The starting design is an antibody Fv directed at an LPD29 domain-containing protein from Cellulosimicrobium. It rests across two target helices and the edge of a neighbouring strand, with heavy-chain CDR-H2 and CDR-H3 and light-chain CDR-L3 supplying a mostly hydrophobic interface. All structures and binding effects described here are computed; none of these antibodies has been made or assayed.

Target sequence: MGAADQIVKVPAVEAARRLRAALRVAFPGQKFSVRTRRSTYGHGLSVRWAGGPTQTAVGAVASAFEGRRSDAMTDCSRPVTVTYAGARVRYLVTDIDVYRVDDEQGE

Starting design, numbered sequentially along each chain: VH: QVQLQESGPGLVKPSETLSLTCAVSGYSISGGYAWGWIRQPPGKGLEWIGSILLIELANYNPSLKSRVTISVDTSKNQFSLKLSSVTAADTAVYYCAGISAYLGAIDNWGQGTLVTVSS VL: QSVLTQPPSVSAAPGQKVTISCSGSSSNIGRYAVSWYQQLPGTAPKLLIYDNNKRPSGIPDRFSGSKSGTSATLGITGLQTGDEADYYCGTGGFFTPWVFGGGTKLEIK

Folding the sequences together gives this model.
């Protein structure tokens, strides 16, 4: 790590925009609703879609944009740093909720 | 059927830049894959170099990050690797790869190309 | 040192079975799906198992995978001489760094 690291803090609206772009590429033709929502300690993201990819698959893409991670040993969450466009980033996002809405078409 | 083929010089001088191209056929490079590079020094294991999904969404191995660039040329359906300031430690077979979001796995591998770094 | 730990080698006779372990942490195996890759001598790796325990088309059911906590296991039954290869576990998110085990050489004696 030579020089002091610079961490770019990214607001939830921009995190949602980046997540929406990533989902579009990862799952071509699949429509997603990516919304910010207010939470007790800031803003979270909510991802909704019908059919297509599983919640596990979408969650794996969404994990690239997480802003906090739970620590099961301490039962606390901590901010995390991730990478975007070569920069170290901290998304100002409390949590990302991914949910596939059931429909008659199945997966 | 996705097919990947590496191309580029097999011999690179120390301190120069290793440059490889992966041609993608049977699938649009703008589709649902992240595209990556993995190398394997002779007789050793696999090492992930980096991956790219969008021009702004590239991730690189932290040990190589300062020397690596991966780019995509959608008009040619190709992606590329540049690794600068090479040494003998960069001698390896280089594989291009496709990472599937649906599978959560490296679904497709190129056949590999040996790059030797030697004076 | 690889991030994921595999035994350097395993051996067995034809017709027998083996398991190959892969040990990681909560930040890799505990978080992302595990995949396994077979590398026959002189060839590129090939996807053998994905999503912990699923086989791509064309992979016989004598290959199996499992995951428990931060560890994963590849099982191979009915060993054939053609199974002699290096086997790698790997894991990663779609955009996060990928990590591999150091590889396990399977010898059929």
């Amino acid at each position: 790590m030579g020089a002091a690291d610079q961490i770019v803090k990214v607001p939830a609206v921009e995190a949602a925009r980046r997540l929406r772009a990533a989902l579009r590429v990862a799952f071509p033709g699949q429509k997603f609703s990516v919304r910010t929502r207010r939470s007790t300690y800031g803003h979270g993201l909510s991802v909704r879609w019908a059919g297509g990819p599983t919640q596990t698959a979408v969650g794996a893409v969404a994990s690239a944009f997480e802003g906090r991670r739970s620590d099961a040993m301490t039962d606390c969450s901590r901010p995390v740093t991730v990478t975007y466009a070569g920069a170290r980033v901290r998304y100002l996002v409390t949590d990302i909720d991914v949910y596939r809405v059931d429909d008659e078409q199945g997966e | 059927q996705v097919q990947l083929q590496e191309s580029g010089p097999g011999l690179v001088k120390p301190s120069e830049t290793l440059s490889l191209t992966c041609a993608v056929s049977g699938y649009s490079i703008s589709g649902g894959y992240a595209w990556g590079w993995i190398r394997q020094p002779p007789g050793k294991g696999l090492e992930w170099i980096g991956s790219i999904l969008l021009i702004e969404l590239a991730n690189y191995n932290p040990s190589l990050k300062s020397r690596v660039t991966i780019s995509v040329d959608t008009s040619k359906n190709q992606f590329s690797l540049k690794l600068s300031s090479v040494t003998a430690a960069d001698t390896a077979v280089y594989y291009c790869a496709g990472i599937s979001a649906y599978l959560g796995a490296i679904d497709n591998w190129g056949q590999g190309t040996l790059v030797t770094v030697s004076s | 040192q690889s991030v994921l730990t595999q035994p350097p080698s395993v051996s067995a006779a034809p017709g027998q079975k083996v398991t190959i372990s892969c040990s990681g942490s909560s930040s890799n195996i505990g978080r992302y799906a595990v995949s396994w890759y077979q590398q026959l001598p002189g060839t590129a790796p090939k996807l053998l198992i994905y999503d912990n325990n699923k086989r791509p088309s064309g992979i016989p059911d004598r290959f199996s995978g499992s995951k428990s906590g931060t560890s994963a296991t590849l099982g191979i039954t009915g060993l054939q001489t053609g199974d002699e290869a290096d086997y790698y576990c790997g894991t990663g998110g779609f955009f996060t760094p990928w990590v591999f085990g150091g590889g396990t050489k399977l010898e059929i004696k």

Heavy-chain Leu53 and Leu54 lie against target Val25, Leu57 against target Phe65 and Tyr84, and Ala101 and Tyr102 against target Phe27. Light-chain Phe94 and Phe95 cover target Val61, while light-chain Arg31 forms a salt bridge with target Glu66. Each round mutates the parent, the best design so far.

Round 1 introduces heavy-chain Gly32Glu/Tyr102Arg/Asp107Ile. Gly32 grazes target Val25, Ala26 and Pro28, Tyr102 packs against target Phe27 and Pro53, and Asp107 has no lasting contact. The mutations are predicted to impair binding severely, and no reliable pose emerges. Two new charges beside a nonpolar patch may be costly, though their effects cannot be separated.

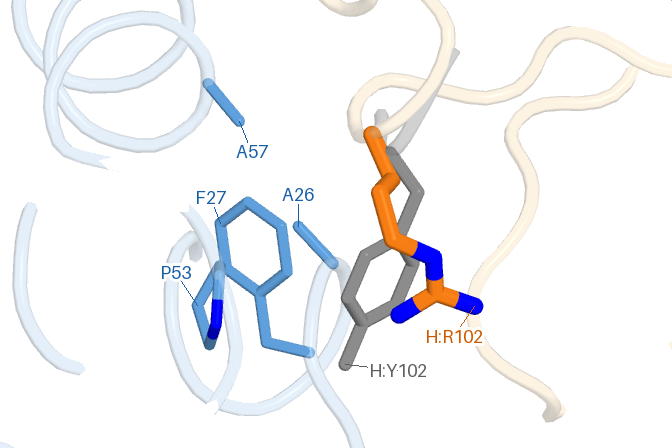
Heavy-chain Tyr102Arg is shown by target Phe27 and Pro53, with the old side chain gray, the new one orange and the target blue. Dashes in these pictures mark polar contacts in a single prediction; some don't hold up in repeat predictions, and the text doesn't count them.

Round 2 tries heavy-chain Gly32Ile/Tyr102Leu with light-chain Arg31Ala. It revisits those two heavy-chain sites and replaces the arginine that pairs with target Glu66 but also sits near the like-charged target Arg69. The modelled interface deteriorates sharply, leaving the placement uncertain. Hydrophobicity alone is apparently not enough: isoleucine may crowd the glycine's space, and alanine cannot form a salt bridge.

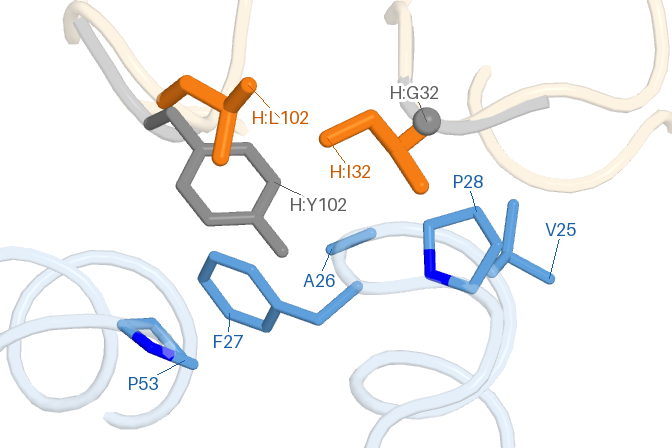
Heavy-chain Tyr102Leu and Gly32Ile appear with target Val25, Phe27, Pro28 and Pro53.

Round 3 combines heavy-chain Leu54Phe/Tyr102Arg with light-chain Arg31Leu, altering contacts with target Val25, Phe27 and Glu66 respectively. This set is predicted to improve binding and becomes the parent. The pose shifts: heavy-chain Phe54 stays on target Val25, heavy-chain Arg102 only brushes target Phe27 and Ala57, and light-chain Leu31 packs against target Arg69 and Val80. Heavy-chain Gly32 and Asn59 gain hydrogen bonds to the target backbone, while heavy-chain Glu56 loses one. Better coverage of target Val25, now also reached by heavy-chain Ile55, may outweigh the losses.

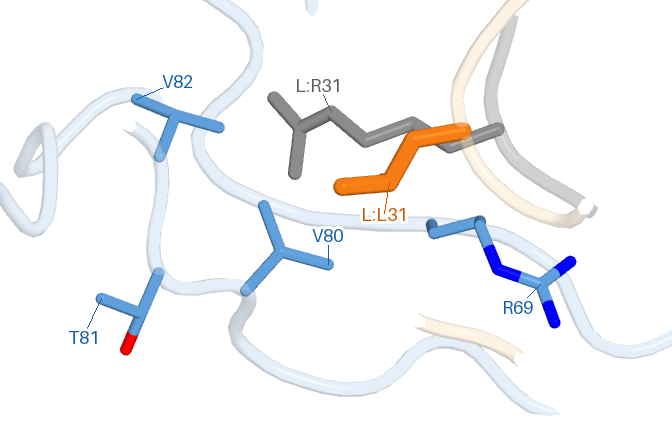
Light-chain Arg31Leu is drawn beside target Arg69, Val80 and Val82.

In round 4, heavy-chain Phe54Leu/Asn59Asp accompanies light-chain Phe95Leu. In the parent, Phe54 touches target Val25, Asn59 hydrogen-bonds to the backbone of target Ala85 and Gly86, and Phe95 lies on target Tyr84. The combination is predicted to be strongly deleterious. In a shifted pose, Leu54 still meets target Val25, Asp59 has no steady partner, and Leu95 moves to target Ala64 and Phe65. Losing two aromatic rings along with the hydrogen bonds could loosen the fit.

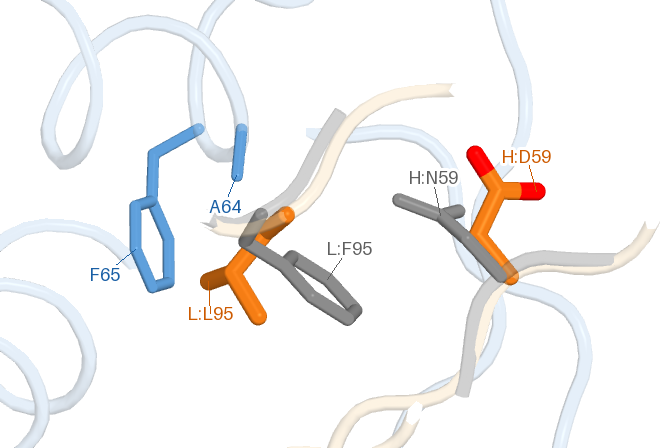
Light-chain Phe95Leu and heavy-chain Asn59Asp are shown with target Ala64 and Phe65.

Round 5 brings heavy-chain Gly32Arg and light-chain Leu31Pro/Phe94His. Gly32 makes backbone hydrogen bonds with target Val25 and Ala26, Leu31 rests on target Arg69 and Val80, and Phe94 covers target Val25, Ala26 and Val61. These mutations are predicted to destabilize the complex greatly, and no dependable pose is found. Histidine is probably too polar for that greasy patch, while arginine and proline may disturb their loops.

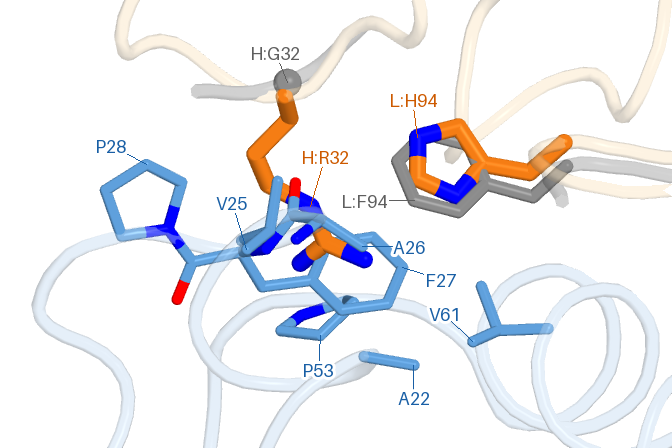
Light-chain Phe94His and heavy-chain Gly32Arg appear near target Val25, Ala26, Pro28 and Val61.

Round 6 pairs heavy-chain Leu103Ile with light-chain Leu31Arg/Pro97Gly. Leu103 has no steady target contact, Leu31 lies on target Arg69 and Val80, and Pro97 touches target Thr83. The modelled interface deteriorates badly. The antibody docks differently, with none of the three new residues holding the target, so the restored arginine does not recover its salt bridge. Exchanging rigid proline for flexible glycine may unsettle CDR-L3.

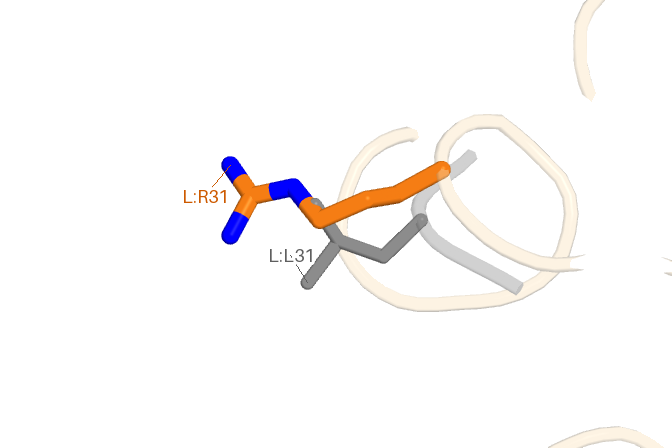
Light-chain Leu31Arg is shown with no target residue near enough to draw.

Round 7 makes heavy-chain Tyr33Val and light-chain Tyr32Leu/Thr96Met. The first tyrosine skims target Val25, the second skims target Ser63 and Val82, and Thr96 packs against target Ala64. Binding is predicted to be heavily impaired, with no trustworthy placement. Such modest contacts explain little, although methionine may be too long for the space against the helix.

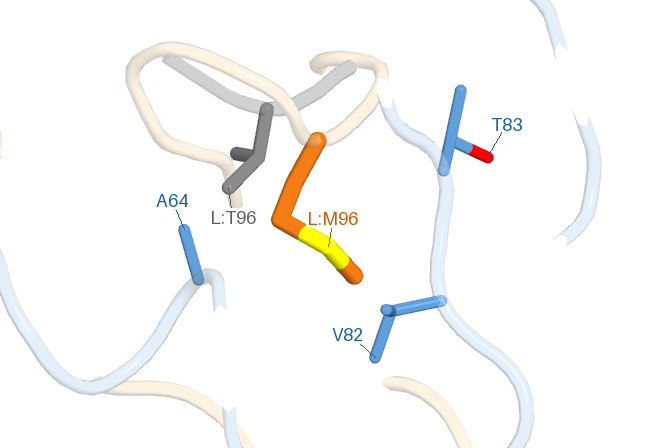
Light-chain Thr96Met is drawn with target Ala64, Val82 and Thr83.

Round 8 tests heavy-chain Leu53Ile/Asn59Glu with light-chain Phe94Lys. Leu53 and Phe94 both contact target Val25, Phe94 also covers target Ala26 and Val61, and Asn59 bonds to the target backbone. The result is predicted to be highly deleterious, and the pose is unresolved. Lysine is a plausible cause, since burying a charge among nonpolar side chains strips away its water without offering a partner.

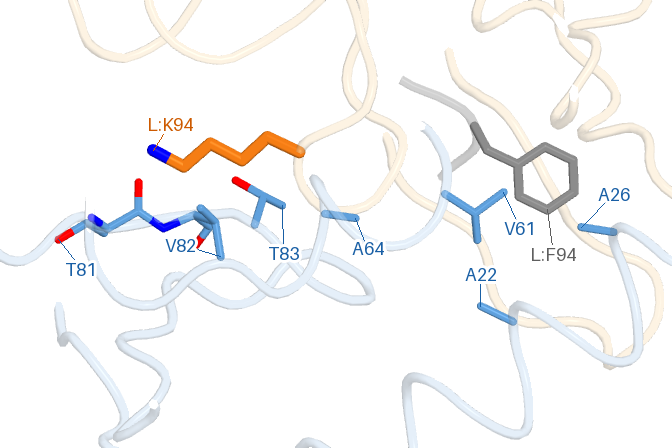
Light-chain Phe94Lys appears among target Ala22, Ala26, Val61 and Ala64.

Round 9 joins heavy-chain Asn59Asp/Arg102Tyr with light-chain Leu31Arg. Beforehand, Asn59 bonds to target Ala85 and Gly86, Arg102 hardly reaches target Phe27, and Leu31 leans on target Arg69 and Val80. The modelled interface improves greatly, and this variant becomes the parent. As the pose shifts, Tyr102 regains target Phe27 and Pro53, and Arg31 regains its salt bridge with target Glu66. Asp59 forms another with target Arg69 and packs against target Val82. Heavy-chain Glu56 also recovers its backbone hydrogen bond to target Ala85.

Complementary charges now meet both target Glu66 and Arg69, which probably helps fix the orientation. Context seems to matter, because heavy-chain Asp59 in round 4 and light-chain Arg31 in round 6 find no partner in their different backgrounds.

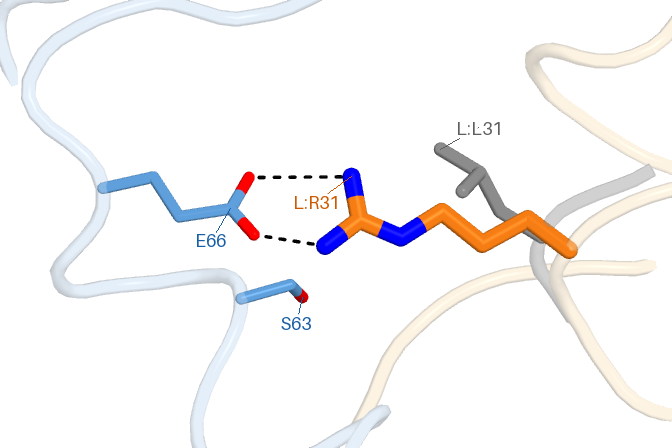
Light-chain Leu31Arg is shown beside target Ser63 and Glu66.

Round 10 applies heavy-chain Ala34Gly/Ala58Thr/Ala101Gly. Ala34 has no regular target contact, Ala58 packs against and backbone-bonds with target Thr83, and Ala101 sits on target Ala26 and Phe27. The trio is predicted to destabilize the complex severely, leaving no reliable pose. Two extra glycines may loosen the loops, and one removes a methyl group from the interface.

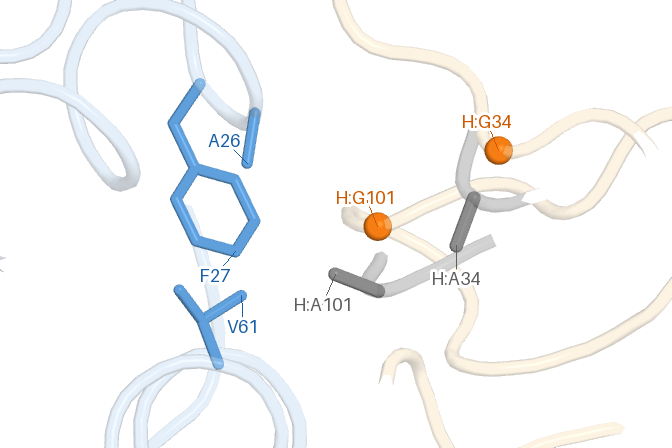
Heavy-chain Ala101Gly and Ala34Gly are drawn with target Ala26, Phe27 and Val61.

Round 11 involves heavy-chain Gly32Asn/Tyr60Phe and light-chain Gly93Ser. Gly32 lightly touches target Val25, Ala26 and Pro28, Tyr60 lies on target Thr83, and Gly93 grazes target Ala60. These mutations are predicted to impair binding substantially. Asn32 packs against target Pro28, Phe60 keeps target Thr83, and Ser93 meets target Ala60. However, light-chain Phe94 loses its backbone hydrogen bond to target Ala60, and heavy-chain Lys65 approaches the like-charged target Arg88. Filling the glycine sites may push neighbouring residues out of position.

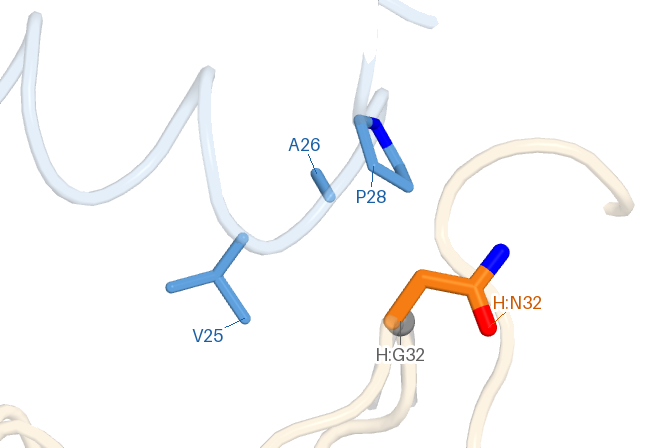
Heavy-chain Gly32Asn appears next to target Val25, Ala26 and Pro28.

Round 12 introduces heavy-chain Phe54Tyr/Leu57Asp/Tyr60Thr, at residues that contact target Val25, Phe65 and Tyr84, and Thr83 respectively. The modelled interface deteriorates markedly. Tyr54 retains target Val25, but Asp57 only brushes target Ala85 and Thr60 loses contact. The pose shifts, and heavy-chain Glu56 and Ala58 lose their backbone hydrogen bonds. Aspartate is poorly suited to packing against two aromatic rings, which may help pull CDR-H2 off the target strand.

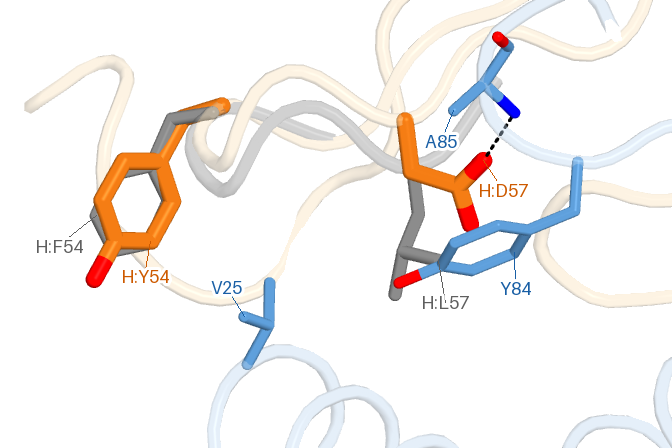
Heavy-chain Leu57Asp and Phe54Tyr are shown with target Val25, Tyr84 and Ala85.

Round 13 tries heavy-chain Ile55Phe/Leu57Phe/Ala101Glu. Ile55 lies against target Ala21 and Val25, Leu57 against target Phe65 and Tyr84, and Ala101 against target Ala26 and Phe27. The set is predicted to be strongly deleterious, with no convincing placement. The rings may overfill spaces suited to aliphatic side chains, and glutamate would bring charge to a nonpolar site.

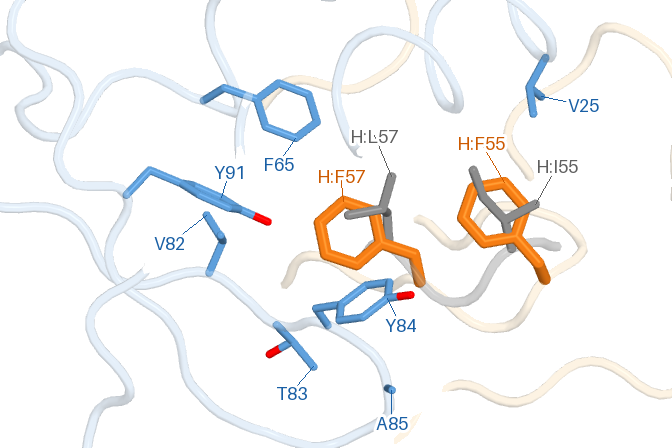
Heavy-chain Leu57Phe and Ile55Phe appear near target Val25, Phe65, Tyr84 and Tyr91.

Round 14 makes heavy-chain Glu56Gly/Asp59Asn/Tyr102Arg. Glu56 packs against and backbone-bonds with target Ala85, Asp59 pairs with target Arg69, and Tyr102 covers target Phe27 and Pro53. The complex is predicted to be greatly destabilized, and its pose is uncertain. Reversing two of round 9's mutations probably sacrifices both a salt bridge and aromatic packing, while glycine may slacken CDR-H2.

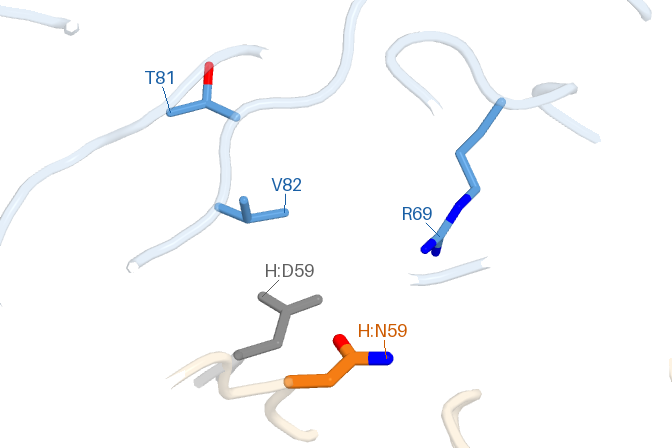
Heavy-chain Asp59Asn is drawn beside target Arg69, Thr81 and Val82.

Round 15 combines heavy-chain Gly31Ile/Tyr33Lys with light-chain Thr96Ser. Gly31 and Tyr33 only skim target Val25, while Thr96 packs against target Ala64. The change is predicted to be neutral, so the parent stays. Ile31 reaches target Pro28, Lys33 still grazes target Val25, and Ser96 hydrogen-bonds to target Ser63. The two heavy-chain sites probably lie at a tolerant rim, and serine preserves threonine's hydroxyl without adding bulk.

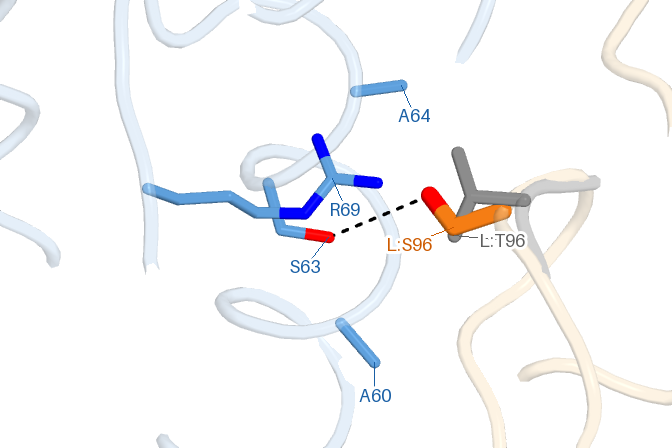
Light-chain Thr96Ser is shown with target Ser63 and Ala64.

The best design overall comes from round 9. It differs from the start only by heavy-chain Leu54Phe/Asn59Asp, has a confidently modelled interface, and is predicted to bind far better.

Final design: VH: QVQLQESGPGLVKPSETLSLTCAVSGYSISGGYAWGWIRQPPGKGLEWIGSILFIELADYNPSLKSRVTISVDTSKNQFSLKLSSVTAADTAVYYCAGISAYLGAIDNWGQGTLVTVSS VL: QSVLTQPPSVSAAPGQKVTISCSGSSSNIGRYAVSWYQQLPGTAPKLLIYDNNKRPSGIPDRFSGSKSGTSATLGITGLQTGDEADYYCGTGGFFTPWVFGGGTKLEIK

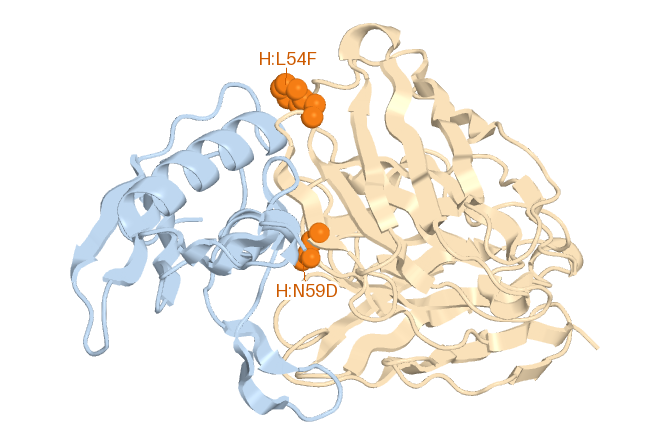
The whole final complex shows the target in pale blue and the antibody in pale orange, with orange spheres marking side chains that differ from the start.

Because mutations always arrive in groups, lessons about single positions remain inferences. The predictions favor hydrophobic coverage of the target helices: heavy-chain Leu53, Phe54 and Ile55 around target Val25, heavy-chain Ala101 and Tyr102 at target Phe27, and light-chain Phe94 and Phe95 over target Val61, Ala64 and Phe65. They favor heavy-chain Leu57 against target Phe65 and Tyr84, flanked by backbone hydrogen bonds from heavy-chain Glu56 and Ala58 to target Ala85 and Thr83. They also favor opposite charges working together, with heavy-chain Asp59 facing target Arg69 and light-chain Arg31 facing target Glu66.

The predictions argue against charged or polar replacements at heavy-chain 57 and 101 or light-chain 94, new glycines in the binding loops, and extra bulk at heavy-chain 55 and 57 or light-chain 96. Heavy-chain 32 appears best left as glycine, whereas heavy-chain 31 and 33 seem to leave room for variation.